Student: A lysine flanked by methionines stands out in this site. It belongs to the biotin carboxyl carrier protein of acetyl-CoA carboxylase from Pseudomonadota, where it normally carries biotin.

The target sequence is: MDLRKIKKLIEMLQESDLNEIEVREGEESVRINREKEVQHYVQAQPETTSKATKSVSKRGSLEEDKDEDLNLKNIKSPMVGTFYRKPAPDKSPFIEIGQKINIGDTVCIVEAMKMMNQVKSEFEGIIKEIHIQDGQPVEFDQTLISVE

The starting antibody Fv is: VH: EVQLVESGPALVKPTQTLTLTCSFSGFSLTTEDVGVSWIRQPPGKALEWLALIQDDGEITYITYSSSLKTRLTISKDTSKSQVVLTMTNMDPVDTATYYCARAVRRSPWIPYSLDLWGRGTLVTVSS VL: QPVLTQPPSASGTPGQRVTISCSGSSSNFEDLVVSWYQQVPGTAPKLLIYGNDERPSGVPDRFSGSKSATSASLAISGLQSEDEADYYCAARDRFKGGTLVFGGGTKLTVL

This is the structural model for those sequences.
Amino acid sequence: MDLRKIKKLIEMLQESDLNEIEVREGEESVRINREKEVQHYVQAQPETTSKATKSVSKRGSLEEDKDEDLNLKNIKSPMVGTFYRKPAPDKSPFIEIGQKINIGDTVCIVEAMKMMNQVKSEFEGIIKEIHIQDGQPVEFDQTLISVE
Amino acid sequence: EVQLVESGPALVKPTQTLTLTCSFSGFSLTTEDVGVSWIRQPPGKALEWLALIQDDGEITYITYSSSLKTRLTISKDTSKSQVVLTMTNMDPVDTATYYCARAVRRSPWIPYSLDLWGRGTLVTVSS
Amino acid sequence: QPVLTQPPSASGTPGQRVTISCSGSSSNFEDLVVSWYQQVPGTAPKLLIYGNDERPSGVPDRFSGSKSATSASLAISGLQSEDEADYYCAARDRFKGGTLVFGGGTKLTVL
Repeated sequence: MDLRKIKKLIEMLQESDLNEIEVREGEESVRINREKEVQHYVQAQPETTSKATKSVSKRGSLEEDKDEDLNLKNIKSPMVGTFYRKPAPDKSPFIEIGQKINIGDTVCIVEAMKMMNQVKSEFEGIIKEIHIQDGQPVEFDQTLISVE
Repeated sequence: EVQLVESGPALVKPTQTLTLTCSFSGFSLTTEDVGVSWIRQPPGKALEWLALIQDDGEITYITYSSSLKTRLTISKDTSKSQVVLTMTNMDPVDTATYYCARAVRRSPWIPYSLDLWGRGTLVTVSS
Repeated sequence: QPVLTQPPSASGTPGQRVTISCSGSSSNFEDLVVSWYQQVPGTAPKLLIYGNDERPSGVPDRFSGSKSATSASLAISGLQSEDEADYYCAARDRFKGGTLVFGGGTKLTVL
């Protein structure tokens, strides 16, 4: 069980109503639970007592290690799962090509581990391209949406 | 045929821990999009959801009622087709009929609903 | 965690249509998915409606569900004497999952 996978399980627990997740890989298992507690306090230290949205460290440094003029900013899948453009089958997609978005806007869903994980943009800009069709599988770190 | 049957003590003393077993047949807990939930109903009162456990063969997911989560533990024994609920520090107000139910997720957008219920078991906490 | 409010009672005469409401106090009722359960006194509950408006196999089509951004409704058309029971709405968040909440129940009397 690698550390990046464990960090993602912790984030999923924090973003959901789940109290415990146990993952089994062959002879190994990892069990992560949310403490059965009265809210003590929410600080940036402990990850398992946070109940609200995740920490807001979404935006990297501007101008970090990238050329912004012709290179698109890519929103990548946080996990292996199934891509959905819509909040429900009978609703409009979250975004369309040409639409302006802001940091924190929900742009799609990746369904994984029986949860509908809302993917939020780390970037602001104009949607240039949507690479994945509804219902298609996606891999960890796969580019889903390009923002100009 | 899918069935669920609750078993456990009919009478519990205050402060004791209640242990209830849900024995089920006709489905496996590792069946995709299937779980087991516990619900209680005090005499003459409303239904109260307690917990949900689900297992897809690799991952076990557990959720508890927010008001009772410090007192509840749910576990499974997949090989015996059983789910066990424990509830600590029982009090006369916990007197209720306790149900286990199959939880089914019909699509990614339709979360679990309780499509088949056991007949329930009455647990009385002495005063 | 949302609170679901139902009228404590409802009544109707055979052949008529009855509607039972379920309203939420939480700010995100729109994200909730509602199910409805029938409980004949002395028996276990039975699923009537899931996914806001879907009927499981074996539930008569005179039972129907609907949902708006702030409330949900169970409608029973062609009311029959055997429909006299307690009715519960329940809801679960479409995105967060896990937690289920029941309403307080509505006792339906067939006059």

How should I read the comparisons?

Tutor: Structures and binding effects alike are predictions and may be mistaken. HC and LC mark the antibody's heavy and light chains, each numbered sequentially; residues without a chain label are the target's. That lysine is Lys114.

Student: What does HC D33T do, in CDR-H1?

Tutor: The modelled interface is about as good as before. HC Asp33 forms a salt bridge with Lys114, whereas threonine only grazes it. The bridge from HC Glu32 also goes, so these charge pairs seem dispensable here.

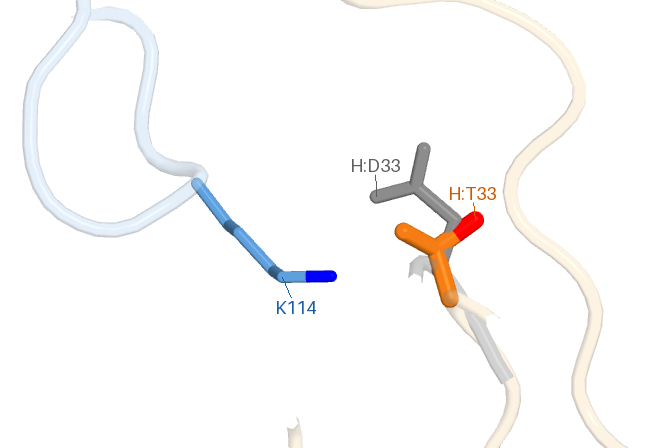
HC D33T beside Lys114, with the old side chain gray, the new one orange and target residues blue. In every panel, a dashed line is a polar contact in that particular model; the text follows the consensus of the predictions, so the two can differ.

Student: And HC R105K, in CDR-H3?

Tutor: Predicted binding hardly changes. Arginine pairs with Glu111 and rests against Lys114, while the shorter lysine scarcely reaches either. Losing an attraction may be offset by easing the repulsion from Lys114.

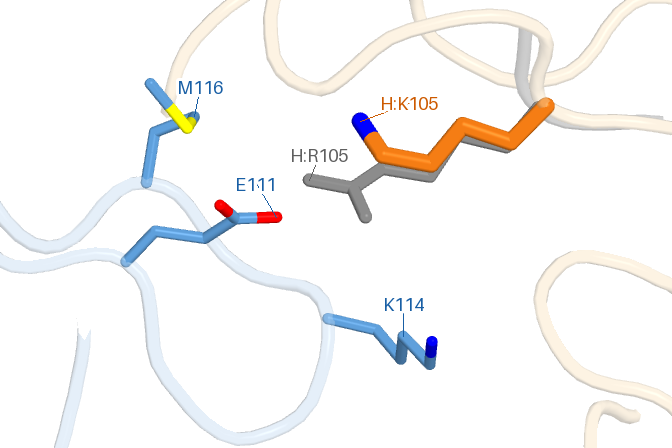
HC R105K with Glu111, Lys114 and Met116.

Student: What about LC G97Q, in CDR-L3?

Tutor: It makes little predicted difference. Glycine brushes Asp17 and glutamine brushes Lys114, so neither offers much grip.

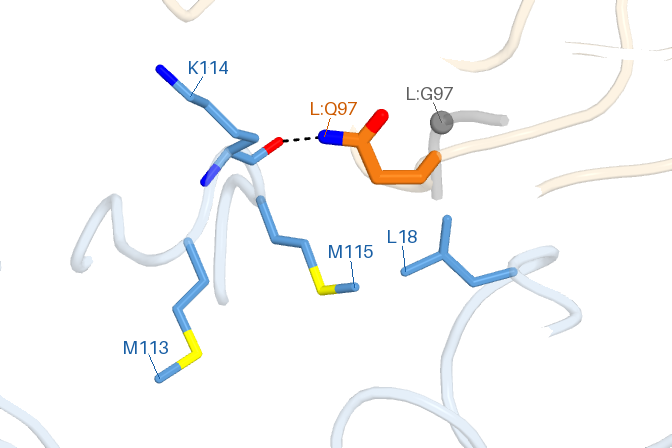
LC G97Q near Leu18, Met113, Lys114 and Met115.

Student: How does HC D33W/T60W with LC K96Y fare?

Tutor: This variant is predicted to bind worse. HC Trp33 trades a salt bridge for packing on Lys114. In CDR-H2, HC Trp60 lies against Glu20 and Glu22 but lacks threonine's hydrogen bond to Arg24. LC Tyr96 gives up a backbone bond with Asp17 and reaches Ser16 and Gln118. Bulky rings may suit these polar surroundings poorly, though no single replacement can be blamed.

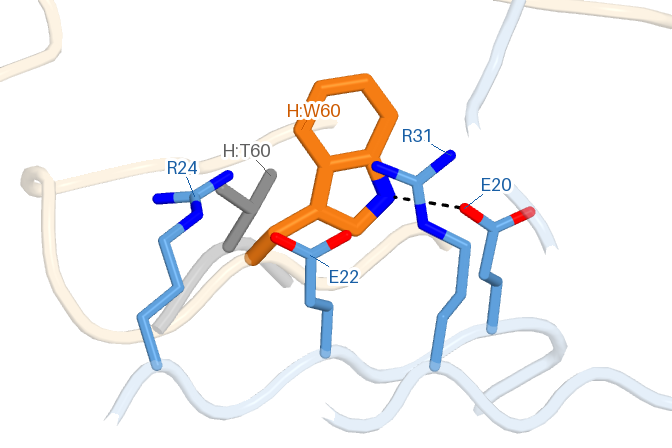
HC T60W among Glu20, Glu22, Arg24 and Arg31.

Student: What happens with LC K96M?

Tutor: The modelled interface holds steady. Methionine rests on Ser16 and loses the backbone bond with Asp17, but LC Gly98 and LC Thr99 form their own, perhaps compensating.

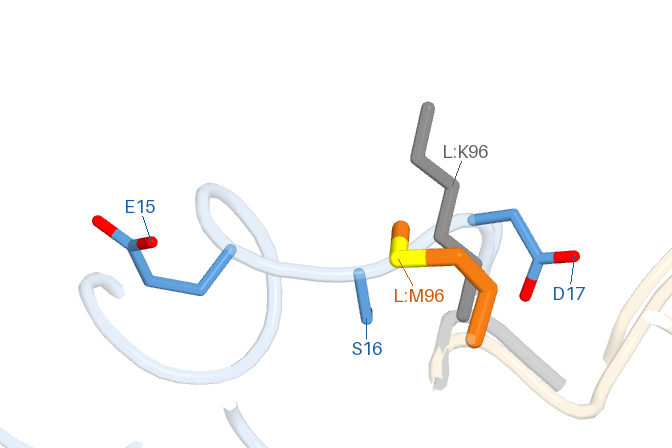
LC K96M beside Glu15, Ser16 and Asp17.

Student: And nearby, LC T99A?

Tutor: It is predicted to bind about equally well. Alanine sits against Asp17 as threonine does, suggesting the hydroxyl adds little in this setting.

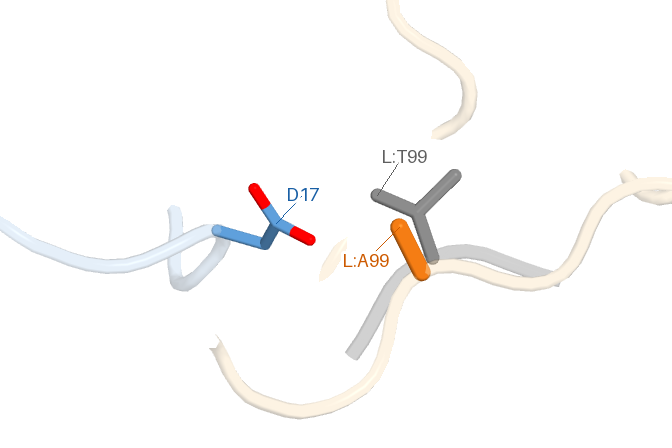
LC T99A next to Asp17.

Student: What about HC E58V, in CDR-H2?

Tutor: Predicted binding stays level. Both residues hydrogen-bond to Arg24 backbone to backbone, which needs no particular side chain.

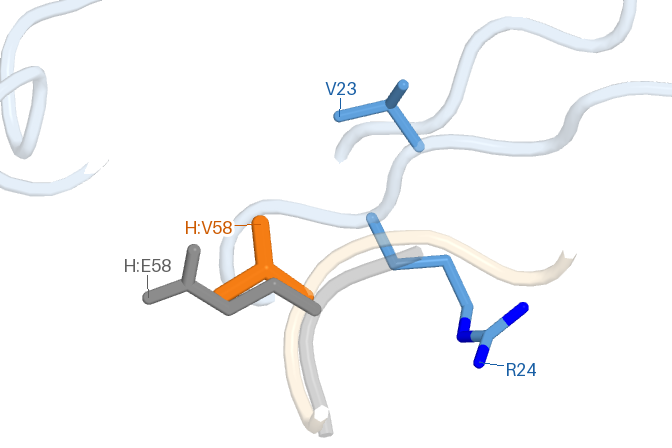
HC E58V with Val23 and Arg24.

Student: What does HC W109V do, in CDR-H3?

Tutor: The modelled interface deteriorates. Tryptophan spreads over Tyr84, Ala88, Pro89 and Met116 and hydrogen-bonds to the Pro87 backbone. Valine loses that bond and the Ala88 contact, and is probably too small for this broad, largely nonpolar patch.

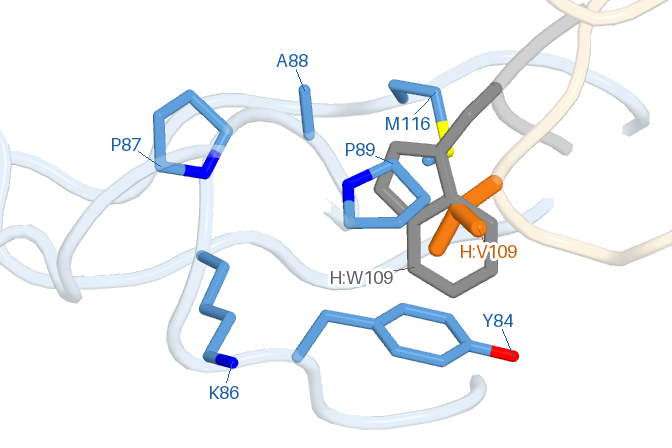
HC W109V amid Tyr84, Pro87, Ala88, Pro89 and Met116.

Student: And HC P108A/W109T with LC F95G?

Tutor: The combination is predicted to bind more weakly. HC Ala108 keeps proline's contact with Tyr84 but loses Met116. HC Thr109 still bonds to Pro87, yet leaves Ala88, Pro89 and Met116. In CDR-L3, glycine abandons phenylalanine's packing on Pro87, Ile109 and Gln118. Their shared loss of nonpolar surface is the likely cause.

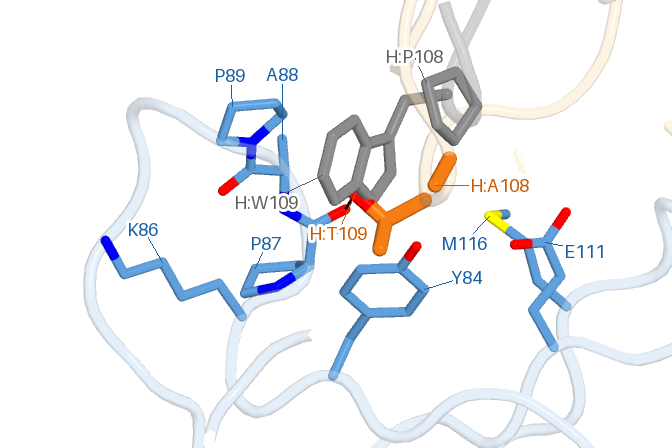
HC P108A/W109T near Tyr84, Pro87, Pro89 and Met116.

Student: How about HC I59W/Y61W with LC F95L?

Tutor: It is predicted to bind worse. In CDR-H2, HC Trp59 extends beyond Val23 to Leu9, Ile21 and Met113, and HC Trp61 adds Ile21 to tyrosine's contacts. LC Leu95 retains Gln118 but lets go of Pro87 and Ile109. That loss may outweigh the gains, or the tryptophans may fit awkwardly.

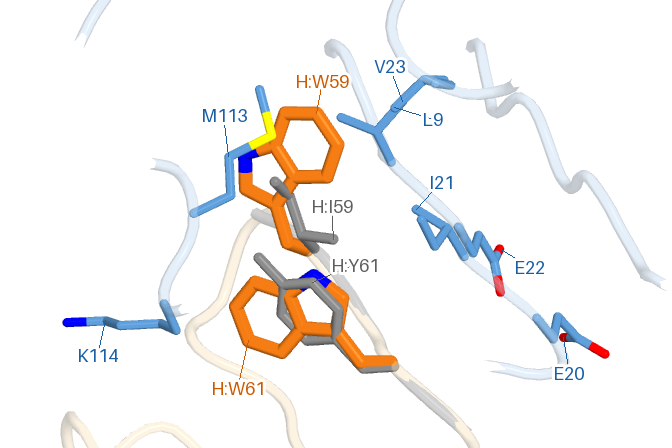
HC I59W/Y61W with Leu9, Ile21, Val23, Met113 and Lys114.

Student: What comes of HC P108Y with LC R94A/K96R?

Tutor: The modelled interface is no better or worse overall. HC Tyr108 adds packing on Glu111 and a bond to the Lys86 backbone, LC Arg96 gains a salt bridge with Asp17, and LC position 94 remains marginal. However, HC Trp109 loses Tyr84 and Met116, possibly cancelling the gains.

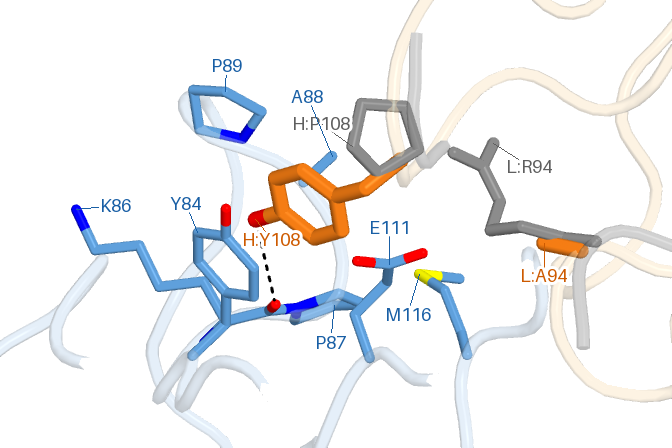
HC P108Y and LC R94A near Tyr84, Lys86, Glu111 and Met116.

Student: And HC T60K?

Tutor: This variant is predicted to bind more tightly and becomes the current lead. Lysine gives up threonine's hydrogen bond to Arg24, keeps the backbone pairing with Glu22, and forms salt bridges with Glu20 and Glu22. A flexible, positive side chain seems to suit this acidic strand, despite Arg31 nearby. Elsewhere, HC Tyr61 gains Ile21 and Met115, and HC Asp56 takes over Lys114 from HC Glu32 and HC Asp33.

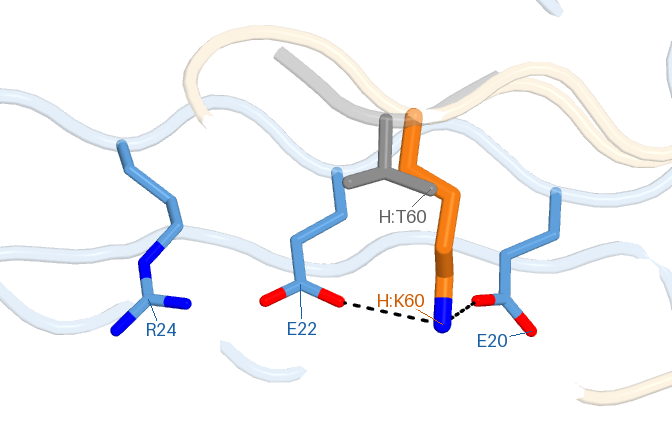
HC T60K with Glu20, Glu22 and Arg24.

Student: On that background, what about HC R105I/P108L with LC F95M?

Tutor: The modelled interface deteriorates relative to the current lead. HC Ile105 loses arginine's hold on Glu111 and Lys114, and LC Met95 no longer covers Pro87. HC Leu108 adds packing on Tyr84 and Glu111 but cannot pair with the latter's charge. Any of these could contribute.

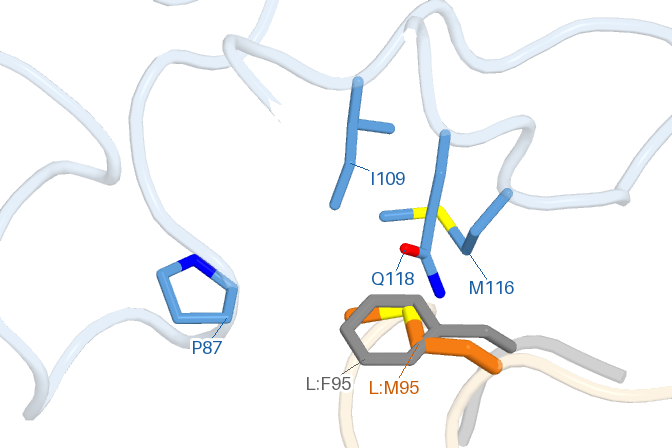
LC F95M among Pro87, Ile109, Met116 and Gln118.

Student: What does HC P108R do?

Tutor: Predicted binding is essentially unchanged, so the current lead stays. Arginine swaps proline's packing on Met116 for a salt bridge with Glu111, while HC Trp109 loses Lys86 and Ile109. The exchange appears roughly even.

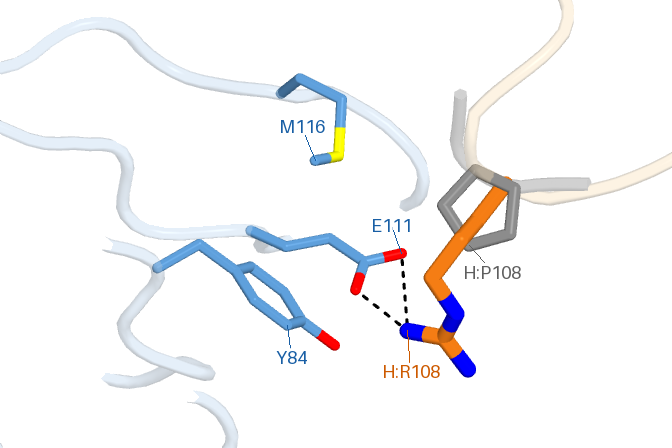
HC P108R with Tyr84, Glu111 and Met116.

Student: And LC F95G by itself?

Tutor: It is predicted to bind more weakly. Phenylalanine nestles against Pro87, Ile109, Met116 and Gln118, whereas glycine only skims Met116. HC Trp109 also loses Ile109, so the phenyl ring may both cover the patch and support the neighbouring loop.

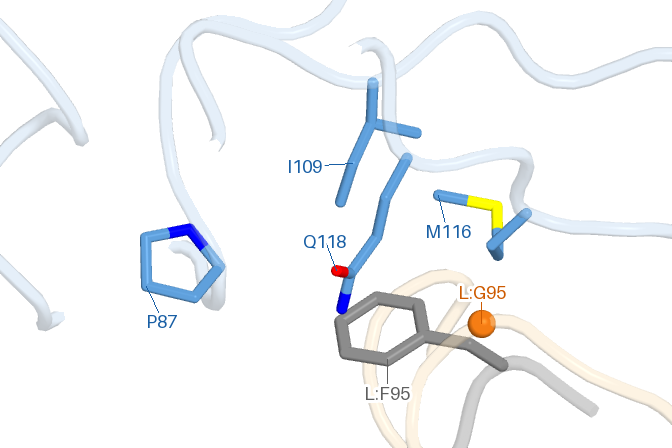
LC F95G with Pro87, Ile109, Met116 and Gln118.

Student: What about HC V34S/I59L/P108R?

Tutor: The modelled interface improves, and these replacements join HC T60K in the current lead. HC Arg108 pairs with Glu111 and now also packs against and hydrogen-bonds to Tyr84. HC Leu59 reaches Lys114 as well as Met113, and HC Asp33 regains its salt bridge. Neither valine nor serine at HC position 34 makes lasting target contact, so any effect there is presumably indirect. Since HC P108R alone is neutral, the gain seems to need one or both companions.

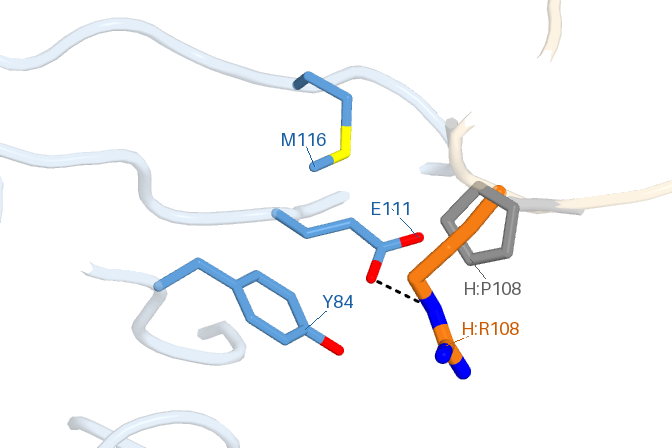
HC P108R beside Tyr84, Glu111 and Met116.

Student: Which design comes out best overall?

Tutor: The one carrying HC V34S/I59L/T60K/P108R. It is predicted to bind far better than the starting antibody, although confidence in its modelled interface is only moderate.

Its sequence is: VH: EVQLVESGPALVKPTQTLTLTCSFSGFSLTTEDSGVSWIRQPPGKALEWLALIQDDGELKYITYSSSLKTRLTISKDTSKSQVVLTMTNMDPVDTATYYCARAVRRSRWIPYSLDLWGRGTLVTVSS VL: QPVLTQPPSASGTPGQRVTISCSGSSSNFEDLVVSWYQQVPGTAPKLLIYGNDERPSGVPDRFSGSKSATSASLAISGLQSEDEADYYCAARDRFKGGTLVFGGGTKLTVL

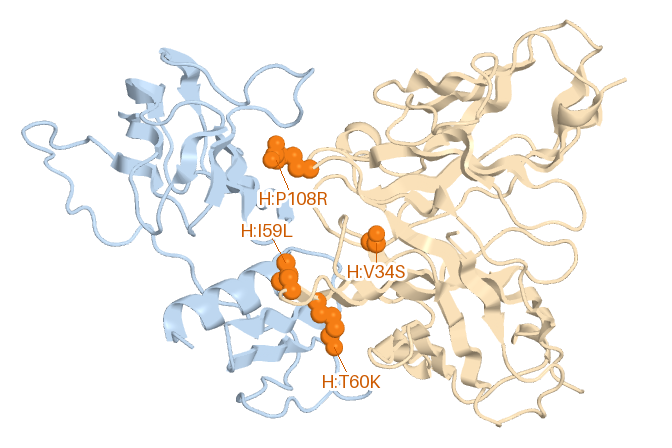
The whole final complex, with the target pale blue, the antibody pale orange and side chains that differ from the start as orange spheres.

Student: So what does this target want from a binder?

Tutor: The predictions favor large aromatic side chains at HC 109 and LC 95, covering the patch around Tyr84, Pro87, Ile109 and Met116. They also favor CDR-H2 and the adjoining framework pairing with the backbone from Asn19 to Arg24, with lysine at HC 60 facing Glu20 and Glu22.

The best model also has leucine at HC 59 and tyrosine at HC 61 beside Met113, aspartates near Lys114, and arginine at HC 108 against Glu111, though their separate benefits are unproven. HC 58 and LC 96, 97 and 99 tolerate the single replacements tried.

The predictions argue against shrinking either aromatic anchor, and against adding several bulky rings at once around CDR-H2: extra contacts do not reliably mean tighter predicted binding.